# Nanobody mutations against a Paenibacillus putative pterin-4-alpha-carbinolamine dehydratase

Target sequence (possibly one domain of the protein): MAAANKLSYDQVAVKLAGLNGWNLRDERTIEKTYECRDFKTAIDFVRRVADVAESLKHHPFIKVDDRRVTMQLSTHDAGGLTDLDFTSAVQYDGVLPVA

Starting nanobody (VHH): QVQLVESGGGLVQPGGSLRLSCAASGFSFADPNLVFLGWFRQAPGQGLEAVAAILMREDSTYYADSVKGRFTISRDNSKNTLYLQMNSLRAEDTAVYYCAANELTGPSPVDVYYYWGQGTLVTVSS

Predicted complex (target, then binder):
Amino acid sequence: MAAANKLSYDQVAVKLAGLNGWNLRDERTIEKTYECRDFKTAIDFVRRVADVAESLKHHPFIKVDDRRVTMQLSTHDAGGLTDLDFTSAVQYDGVLPVA
Amino acid sequence: QVQLVESGGGLVQPGGSLRLSCAASGFSFADPNLVFLGWFRQAPGQGLEAVAAILMREDSTYYADSVKGRFTISRDNSKNTLYLQMNSLRAEDTAVYYCAANELTGPSPVDVYYYWGQGTLVTVSS
Repeated sequence: MAAANKLSYDQVAVKLAGLNGWNLRDERTIEKTYECRDFKTAIDFVRRVADVAESLKHHPFIKVDDRRVTMQLSTHDAGGLTDLDFTSAVQYDGVLPVA
Repeated sequence: QVQLVESGGGLVQPGGSLRLSCAASGFSFADPNLVFLGWFRQAPGQGLEAVAAILMREDSTYYADSVKGRFTISRDNSKNTLYLQMNSLRAEDTAVYYCAANELTGPSPVDVYYYWGQGTLVTVSS
């Protein structure tokens, strides 16, 4: 796996503008909270995200609070955000649970 | 009050050219708090795509792979206007094009604001 290059803040701002619901939590982390139909749907969503995360070899911080799932993405080895964080964000949005 | 007003959209044949303009008021392109000035587009039934941007603090440019070599972003600070020169247009470039700016509003990197224009339609068809 190629080493990821840290994006500048300006590059992050542009990439974030193209996403829906993802926001900076700090200089190193983007975050989104998904509202699922119920707790079981939230857990199913997390399982599907885990499959994507394993495929990308890049794992989010995941918090489950009943039916709300919060994802945080960062590239710790790069000391910030990389293209892989944004690729992950796009793919996680594509895993949204079906009713 | 901040305003971004796009113009220059229209109907053009494949292979043709258009130049989009985005006139800004309520802030200056020389503002040190600006993060980027850029163009985004949304085709029917598609999400929003970043097309090109000037990264203000890096003094560099971003282009989507789909437009590299065909589109050129530029600005004229004396006119407070952002431009997008679009050459060799293709049917897949058909979209509403939005001008956008991002500005720091506080000391924290999460203290930011996005300004958006209302968009200008570009249709590329034979």

The site centred on a target helix spanning Tyr9 to Gly18, with Ser8 and the Leu24–Glu27 stretch nearby. The nanobody's CDR1 and CDR2 met target Tyr9, Asp10 and Val14, its CDR3 reached Tyr9, Ala13 and Leu24, and its framework covered Ala17. Numbering is sequential along each chain and follows no antibody scheme. All structures and effects came from comparing computed models, not from measurements.

## Phe36→Glu and Arg57→Phe

Binder Phe36 covered target Ala13, Val14 and Ala17, while Arg57 touched Tyr9 and held Asp10 through a salt bridge and a backbone hydrogen bond. The candidate was flagged for a large predicted affinity loss against the start. No reliable pose emerged, plausibly because it put charge on a nonpolar patch and removed a charge pair.

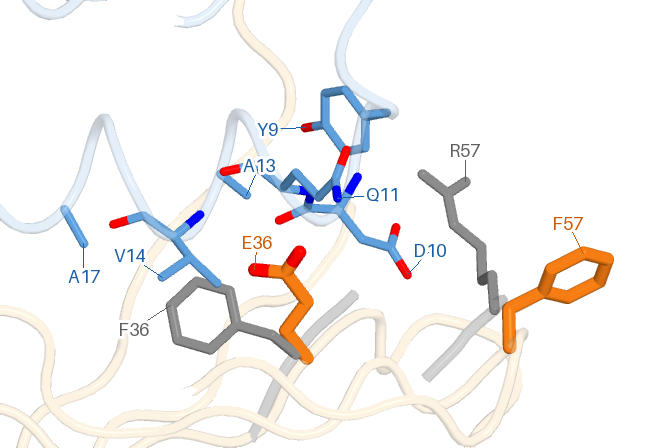
Phe36→Glu and Arg57→Phe overlaid on the earlier pose near target Asp10 and Val14, with old side chains gray, new ones orange and target residues blue. Here and below, any dashes link polar atoms that lie close in one sampled model; the text counts only contacts that most of the models share.

## Ala30→Leu, Asn102→Leu and Tyr114→Lys

Binder Ala30 had no steady contact, Asn102 grazed target Ala13, and Tyr114 touched Ala17 and hydrogen-bonded to the Ala13 backbone. Predicted binding improved, making this candidate the current lead. The leucines added no contacts, Lys114 kept Ala17 without the hydrogen bond, and binder Pro109 left target Glu27. These contacts did not explain the gain.

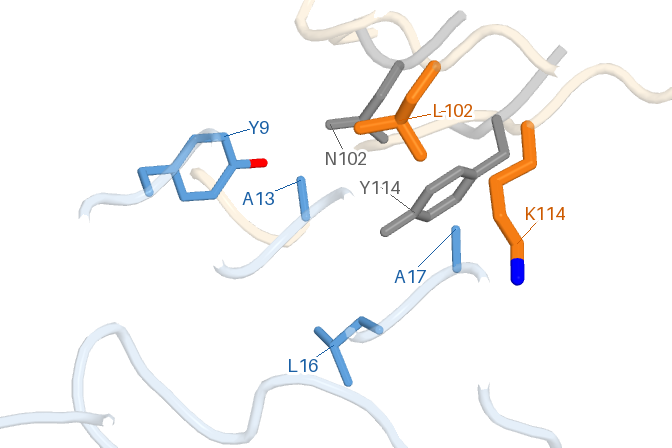
Tyr114→Lys and Asn102→Leu near target Ala13 and Ala17.

## Ala53→Leu and Glu58→Asn

In CDR2, Ala53 rested on target Val14, and Glu58 hydrogen-bonded to Ser8 beside the like-charged Asp10. Modelled binding deteriorated sharply versus the current lead, and the binder could not be placed confidently. Leucine may have crowded Val14, or the shorter asparagine may have missed Ser8.

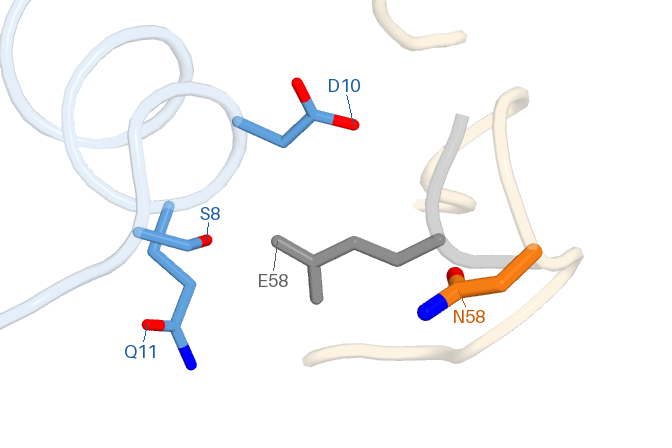
Glu58→Asn overlaid on the earlier pose near target Ser8 and Asp10.

## Val35→Lys and Tyr62→Ala

Binder Val35 lay against target Tyr9 and Asp10, and Tyr62 against Val14. With both mutated, binding was expected to fall far below the current lead's. The pose was uncertain, but lysine may have fitted poorly despite the nearby acid, and alanine offered little packing surface.

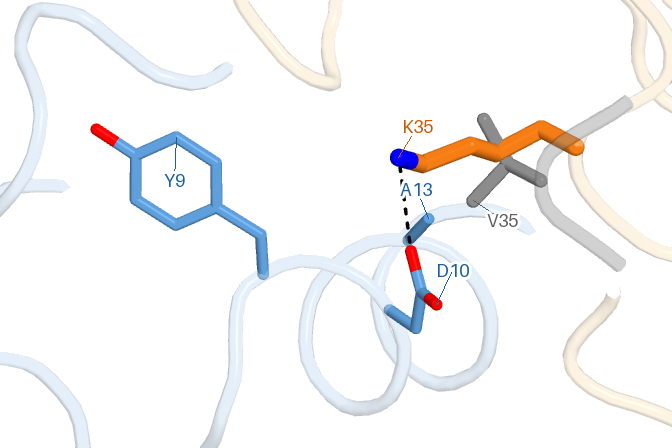
Val35→Lys near target Tyr9, Asp10 and Ala13.

## Met56→Val and Leu102→Phe

Binder Met56 only brushed target Asp10, as Leu102 did Ala13. Mutating them yielded a much looser predicted binder with no dependable pose. Such light contacts explained little, though a branched valine or bulky ring could have disturbed the loops.

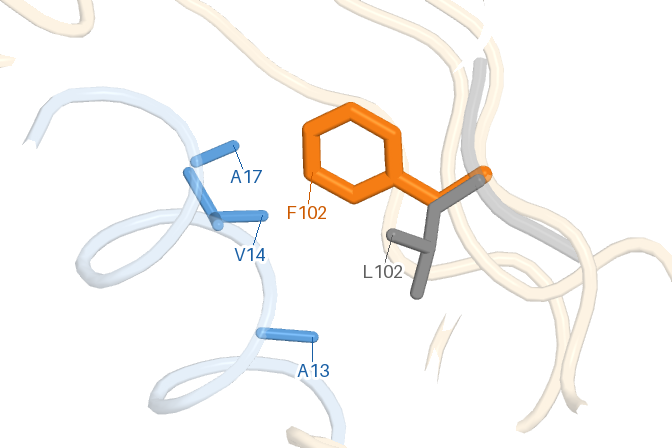
Leu102→Phe overlaid on the earlier pose near target Ala13, Val14 and Ala17.

## Phe36→Leu and Tyr62→Asp

Both binder rings met target Val14, and Phe36 also covered Ala13 and Ala17. The prediction flagged a large affinity loss and left the pose unresolved. A smaller side chain and a new acid probably suited this nonpolar face poorly.

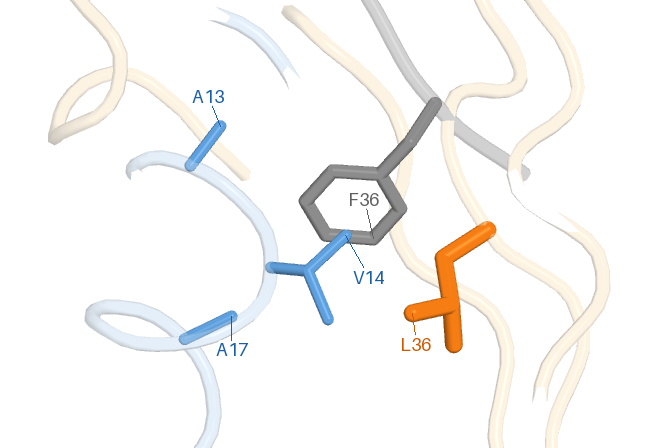
Phe36→Leu near target Ala13, Val14 and Ala17.

## Phe36→His and Leu55→Ile

Binder Phe36 sat on the target's nonpolar helix face, and Leu55 against Asp10. Computed binding worsened greatly, with no convincing complex. Histidine is more polar than phenylalanine and isoleucine branches earlier than leucine, so either could have spoiled the fit.

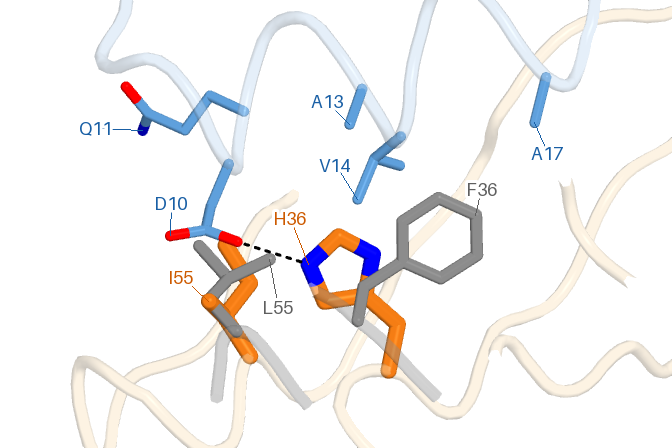
Phe36→His and Leu55→Ile near target Asp10, Ala13 and Val14.

## Phe36→Met and Arg57→Tyr

Binder Phe36 covered the patch around target Val14, while Arg57 paired with Asp10. Predicted binding deteriorated steeply versus the current lead, and no pose was trustworthy. Losing both a rigid ring and a positive charge was a plausible cause.

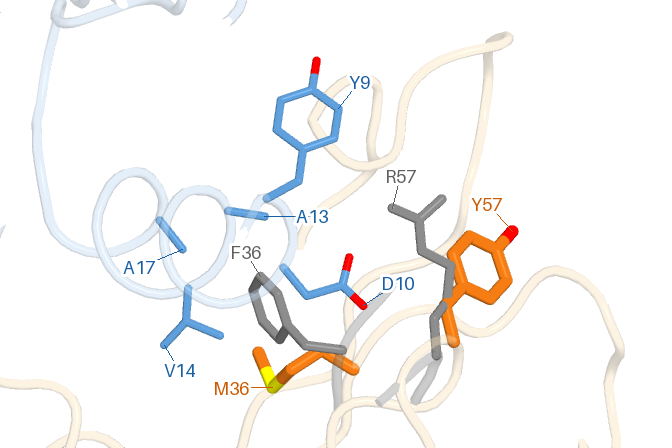
Phe36→Met and Arg57→Tyr near target Tyr9, Asp10 and Val14.

## Arg57→Pro and Tyr62→Arg

Binder Arg57 engaged target Tyr9 and Asp10, and Tyr62 touched Val14. Once both were replaced, binding was expected to decrease greatly. No clear pose remained. Proline lacks both a charge and a backbone NH, and arginine probably made a poor neighbour for valine.

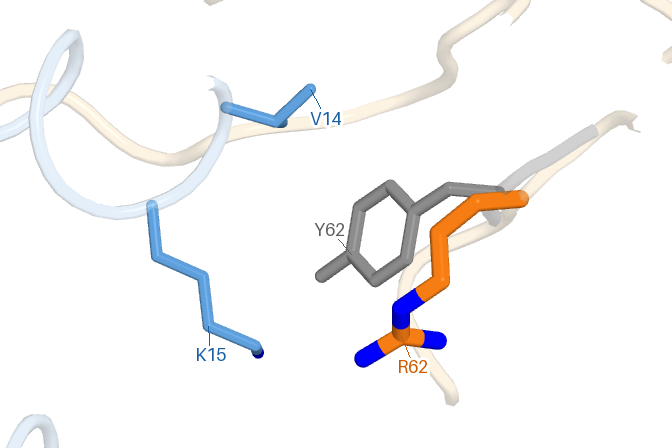
Tyr62→Arg overlaid on the earlier pose near target Val14 and Lys15.

## Val112→Met and Lys114→Tyr

In CDR3, Val112 scarcely reached target Tyr9, and Lys114 lay on Ala17. The mutations yielded a much tighter predicted binder, which became the current lead.

Met112 nestled among target Tyr9, Ala13, Leu16 and Leu24, and the restored Tyr114 regained its hydrogen bond to the Ala13 backbone. The long, flexible methionine probably filled a nonpolar space between helix and strand, although its share of the gain was not isolated. Elsewhere, binder Val35 left target Tyr9, Phe36 left Ala17, and Arg57 lost its backbone hydrogen bond to Asp10.

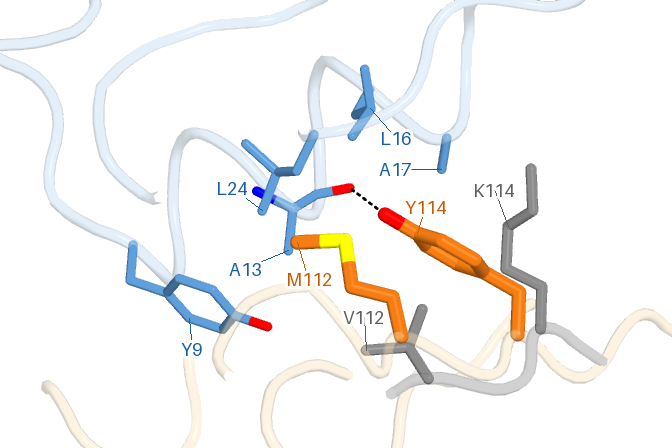
Val112→Met and Lys114→Tyr near target Tyr9, Ala13, Leu16, Ala17 and Leu24.

## Phe36→Tyr and Tyr62→Arg

Binder Phe36 now covered target Ala13 and Val14, while Tyr62 just skimmed Val14. The candidate was flagged for a large predicted affinity loss and lacked a reliable pose. An added hydroxyl or charge may have been costly against this nonpolar surface.

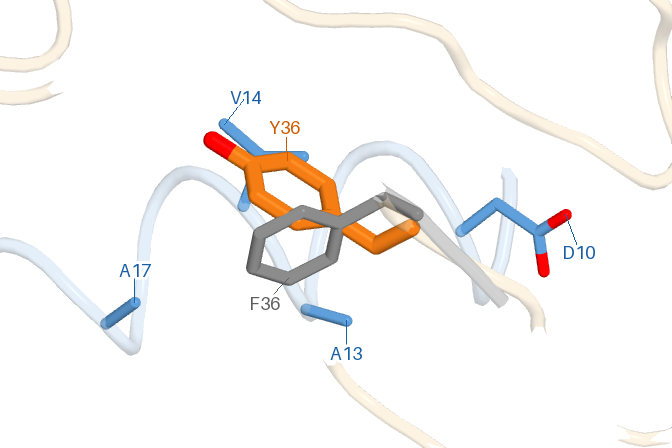
Phe36→Tyr overlaid on the earlier pose near target Ala13 and Val14.

## Glu58→Gln and Met112→Val

Binder Glu58 hydrogen-bonded to target Ser8 near Asp10, and Met112 spanned Tyr9, Ala13, Leu16 and Leu24. Modelled binding worsened sharply. Gln58 kept the Ser8 bond without the like charge, but Val112 only grazed Tyr9, and binder Tyr114 lost its hydrogen bond. The weakened CDR3 contact was the likelier cause, despite added packing by binder Val35, Phe36 and Leu102.

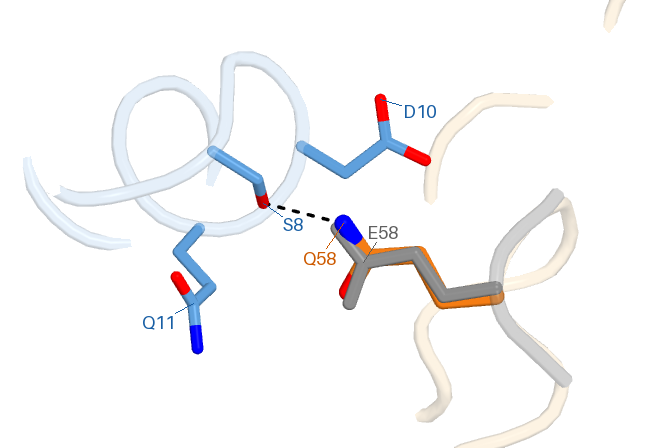
Glu58→Gln near target Ser8, Asp10 and Gln11.

## Val35→His and Leu55→Arg

Binder Val35 and Leu55 both pressed against target Asp10. Predicted binding deteriorated severely versus the current lead, leaving no settled pose. Arginine could in principle pair with the acid, but the larger side chains may not have fitted.

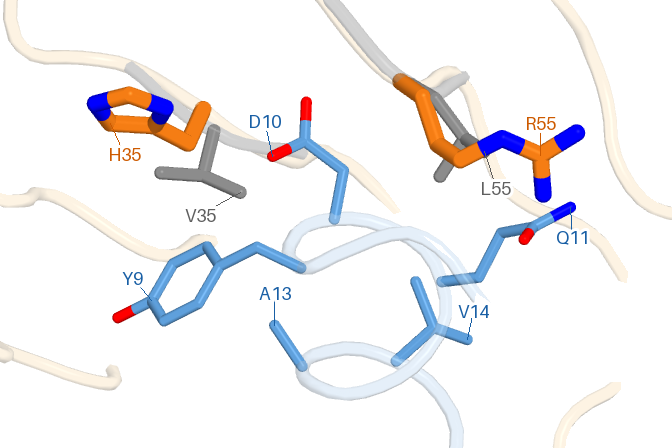
Leu55→Arg and Val35→His overlaid on the earlier pose near target Tyr9, Asp10 and Gln11.

## Phe36→Ile, Pro109→Met and Met112→Tyr

Binder Phe36 met target Ala13 and Val14, Pro109 met Tyr9 and Glu27, and Met112 lay between helix and strand. With all three changed, binding was expected to drop far below the current lead's. Ile36 and Met109 kept their predecessors' contacts, and Ile36 gained target Asp10 as binder Val35 lost it. Tyr112 merely brushed Tyr9, Leu16 and Leu24, suggesting that a rigid ring could not settle where methionine had.

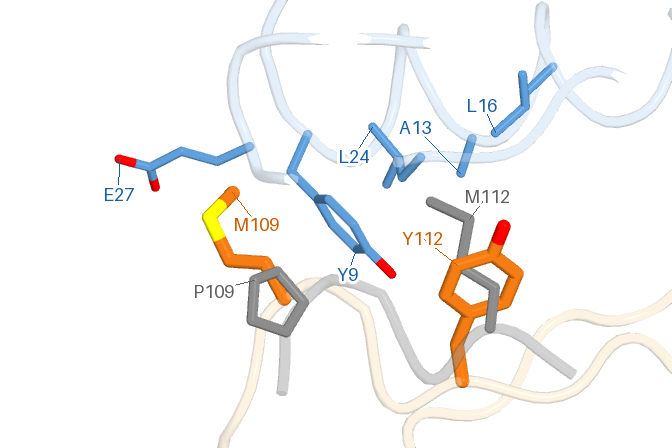
Pro109→Met and Met112→Tyr near target Tyr9, Leu16, Leu24 and Glu27.

## Leu102→Asn and Glu103→Arg

Binder Leu102 grazed target Ala13, and Glu103 had no lasting contact. The mutations yielded a binder predicted to be about equivalent, so the current lead stayed. Neither position gained contacts. Binder Met56 and Arg57 gained backbone hydrogen bonds to target Asp10, and Val35 regained Tyr9. Losing the Arg57 salt bridge and some packing by binder Phe40 and Pro109 may have offset this.

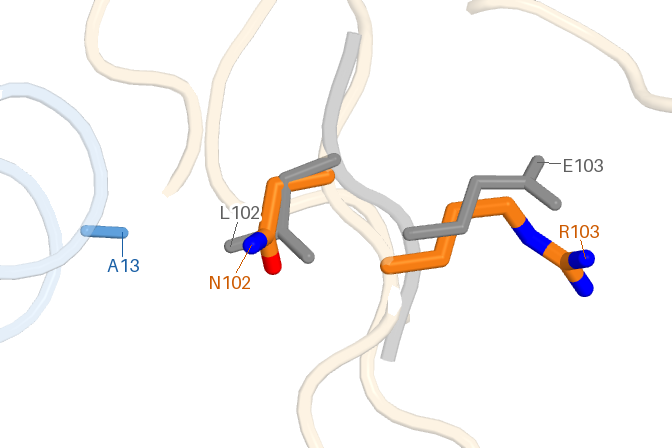
Leu102→Asn and Glu103→Arg near target Ala13.

## Phe36→Trp, Glu58→Thr and Tyr114→Phe

Binder Phe36 rested on target Ala13 and Val14, Glu58 hydrogen-bonded to Ser8, and Tyr114 lay across Ala13 and Ala17 while bonding to the Ala13 backbone. Computed binding worsened greatly, and no credible pose emerged. Tryptophan may have been too bulky, threonine may have fallen short of Ser8, and phenylalanine lacks tyrosine's hydrogen-bonding hydroxyl.

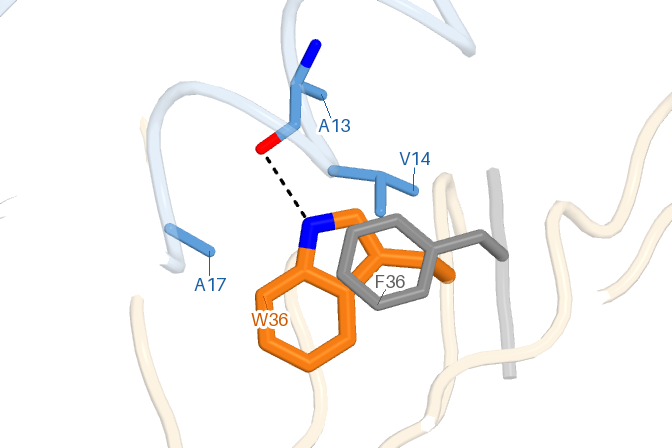
Phe36→Trp near target Ala13, Val14 and Ala17.

## Leu102→Asn and Tyr113→Lys

Binder Leu102 lightly touched target Ala13, while Tyr113 made no consistent contact. Predicted binding improved, and this candidate became the current lead. Asn102 still only grazed Ala13, and Lys113 found no steady partner.

Binder Met56 and Arg57 gained backbone hydrogen bonds to target Asp10, and Val35 regained Tyr9, while the salt bridge and some packing by binder Phe40 and Ala53 disappeared. The candidate pairing Leu102→Asn with Glu103→Arg had shifted similarly without improving, so the contacts left this gain unexplained.

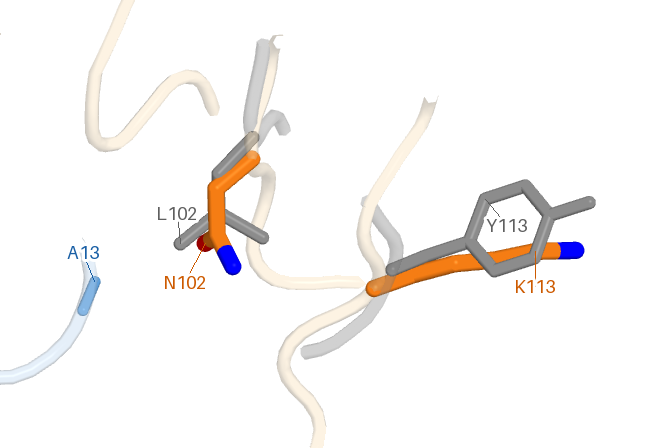
Leu102→Asn and Tyr113→Lys near target Ala13.

## Ala30→Leu, Val112→Met and Tyr113→Lys together

The last candidate was the best overall, with a confident modelled interface and far better predicted binding than the start. It retained these three mutations, as binder Asn102 and Tyr114 had both been restored.

Final nanobody: QVQLVESGGGLVQPGGSLRLSCAASGFSFLDPNLVFLGWFRQAPGQGLEAVAAILMREDSTYYADSVKGRFTISRDNSKNTLYLQMNSLRAEDTAVYYCAANELTGPSPVDMKYYWGQGTLVTVSS

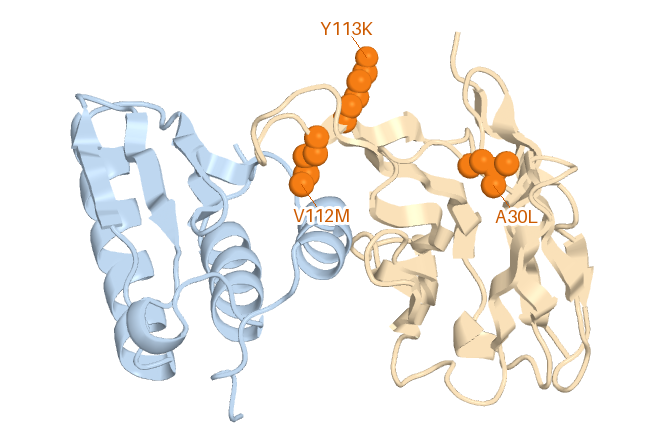
The whole final complex, with the target pale blue, the binder pale orange and the side chains that differ from the start as orange spheres.

## What this target wants from a binder

The predictions favoured nonpolar cover along the target helix. Binder position 112 did best with a long, flexible methionine reaching target Tyr9, Ala13 and Leu24, rather than a short valine or rigid tyrosine. Binder Phe36 covered target Ala13 and Val14, and every candidate replacing it fared far worse, though always alongside other mutations. Binder Phe40, Tyr114 and Trp116 supplied rings around target Ala17, with Tyr114 also bonding to the Ala13 backbone, although one improved candidate carried lysine there.

Around target Asp10, the models favoured aliphatic side chains at binder Val35 and Leu55, backbone hydrogen bonds from CDR2, and Glu58 reaching target Ser8. Binder Arg57 was best kept, even though its salt bridge proved dispensable. The predictions argued against added bulk or charge at binder positions 35, 53 and 55, and against charged side chains at 36 and 62, facing target Val14.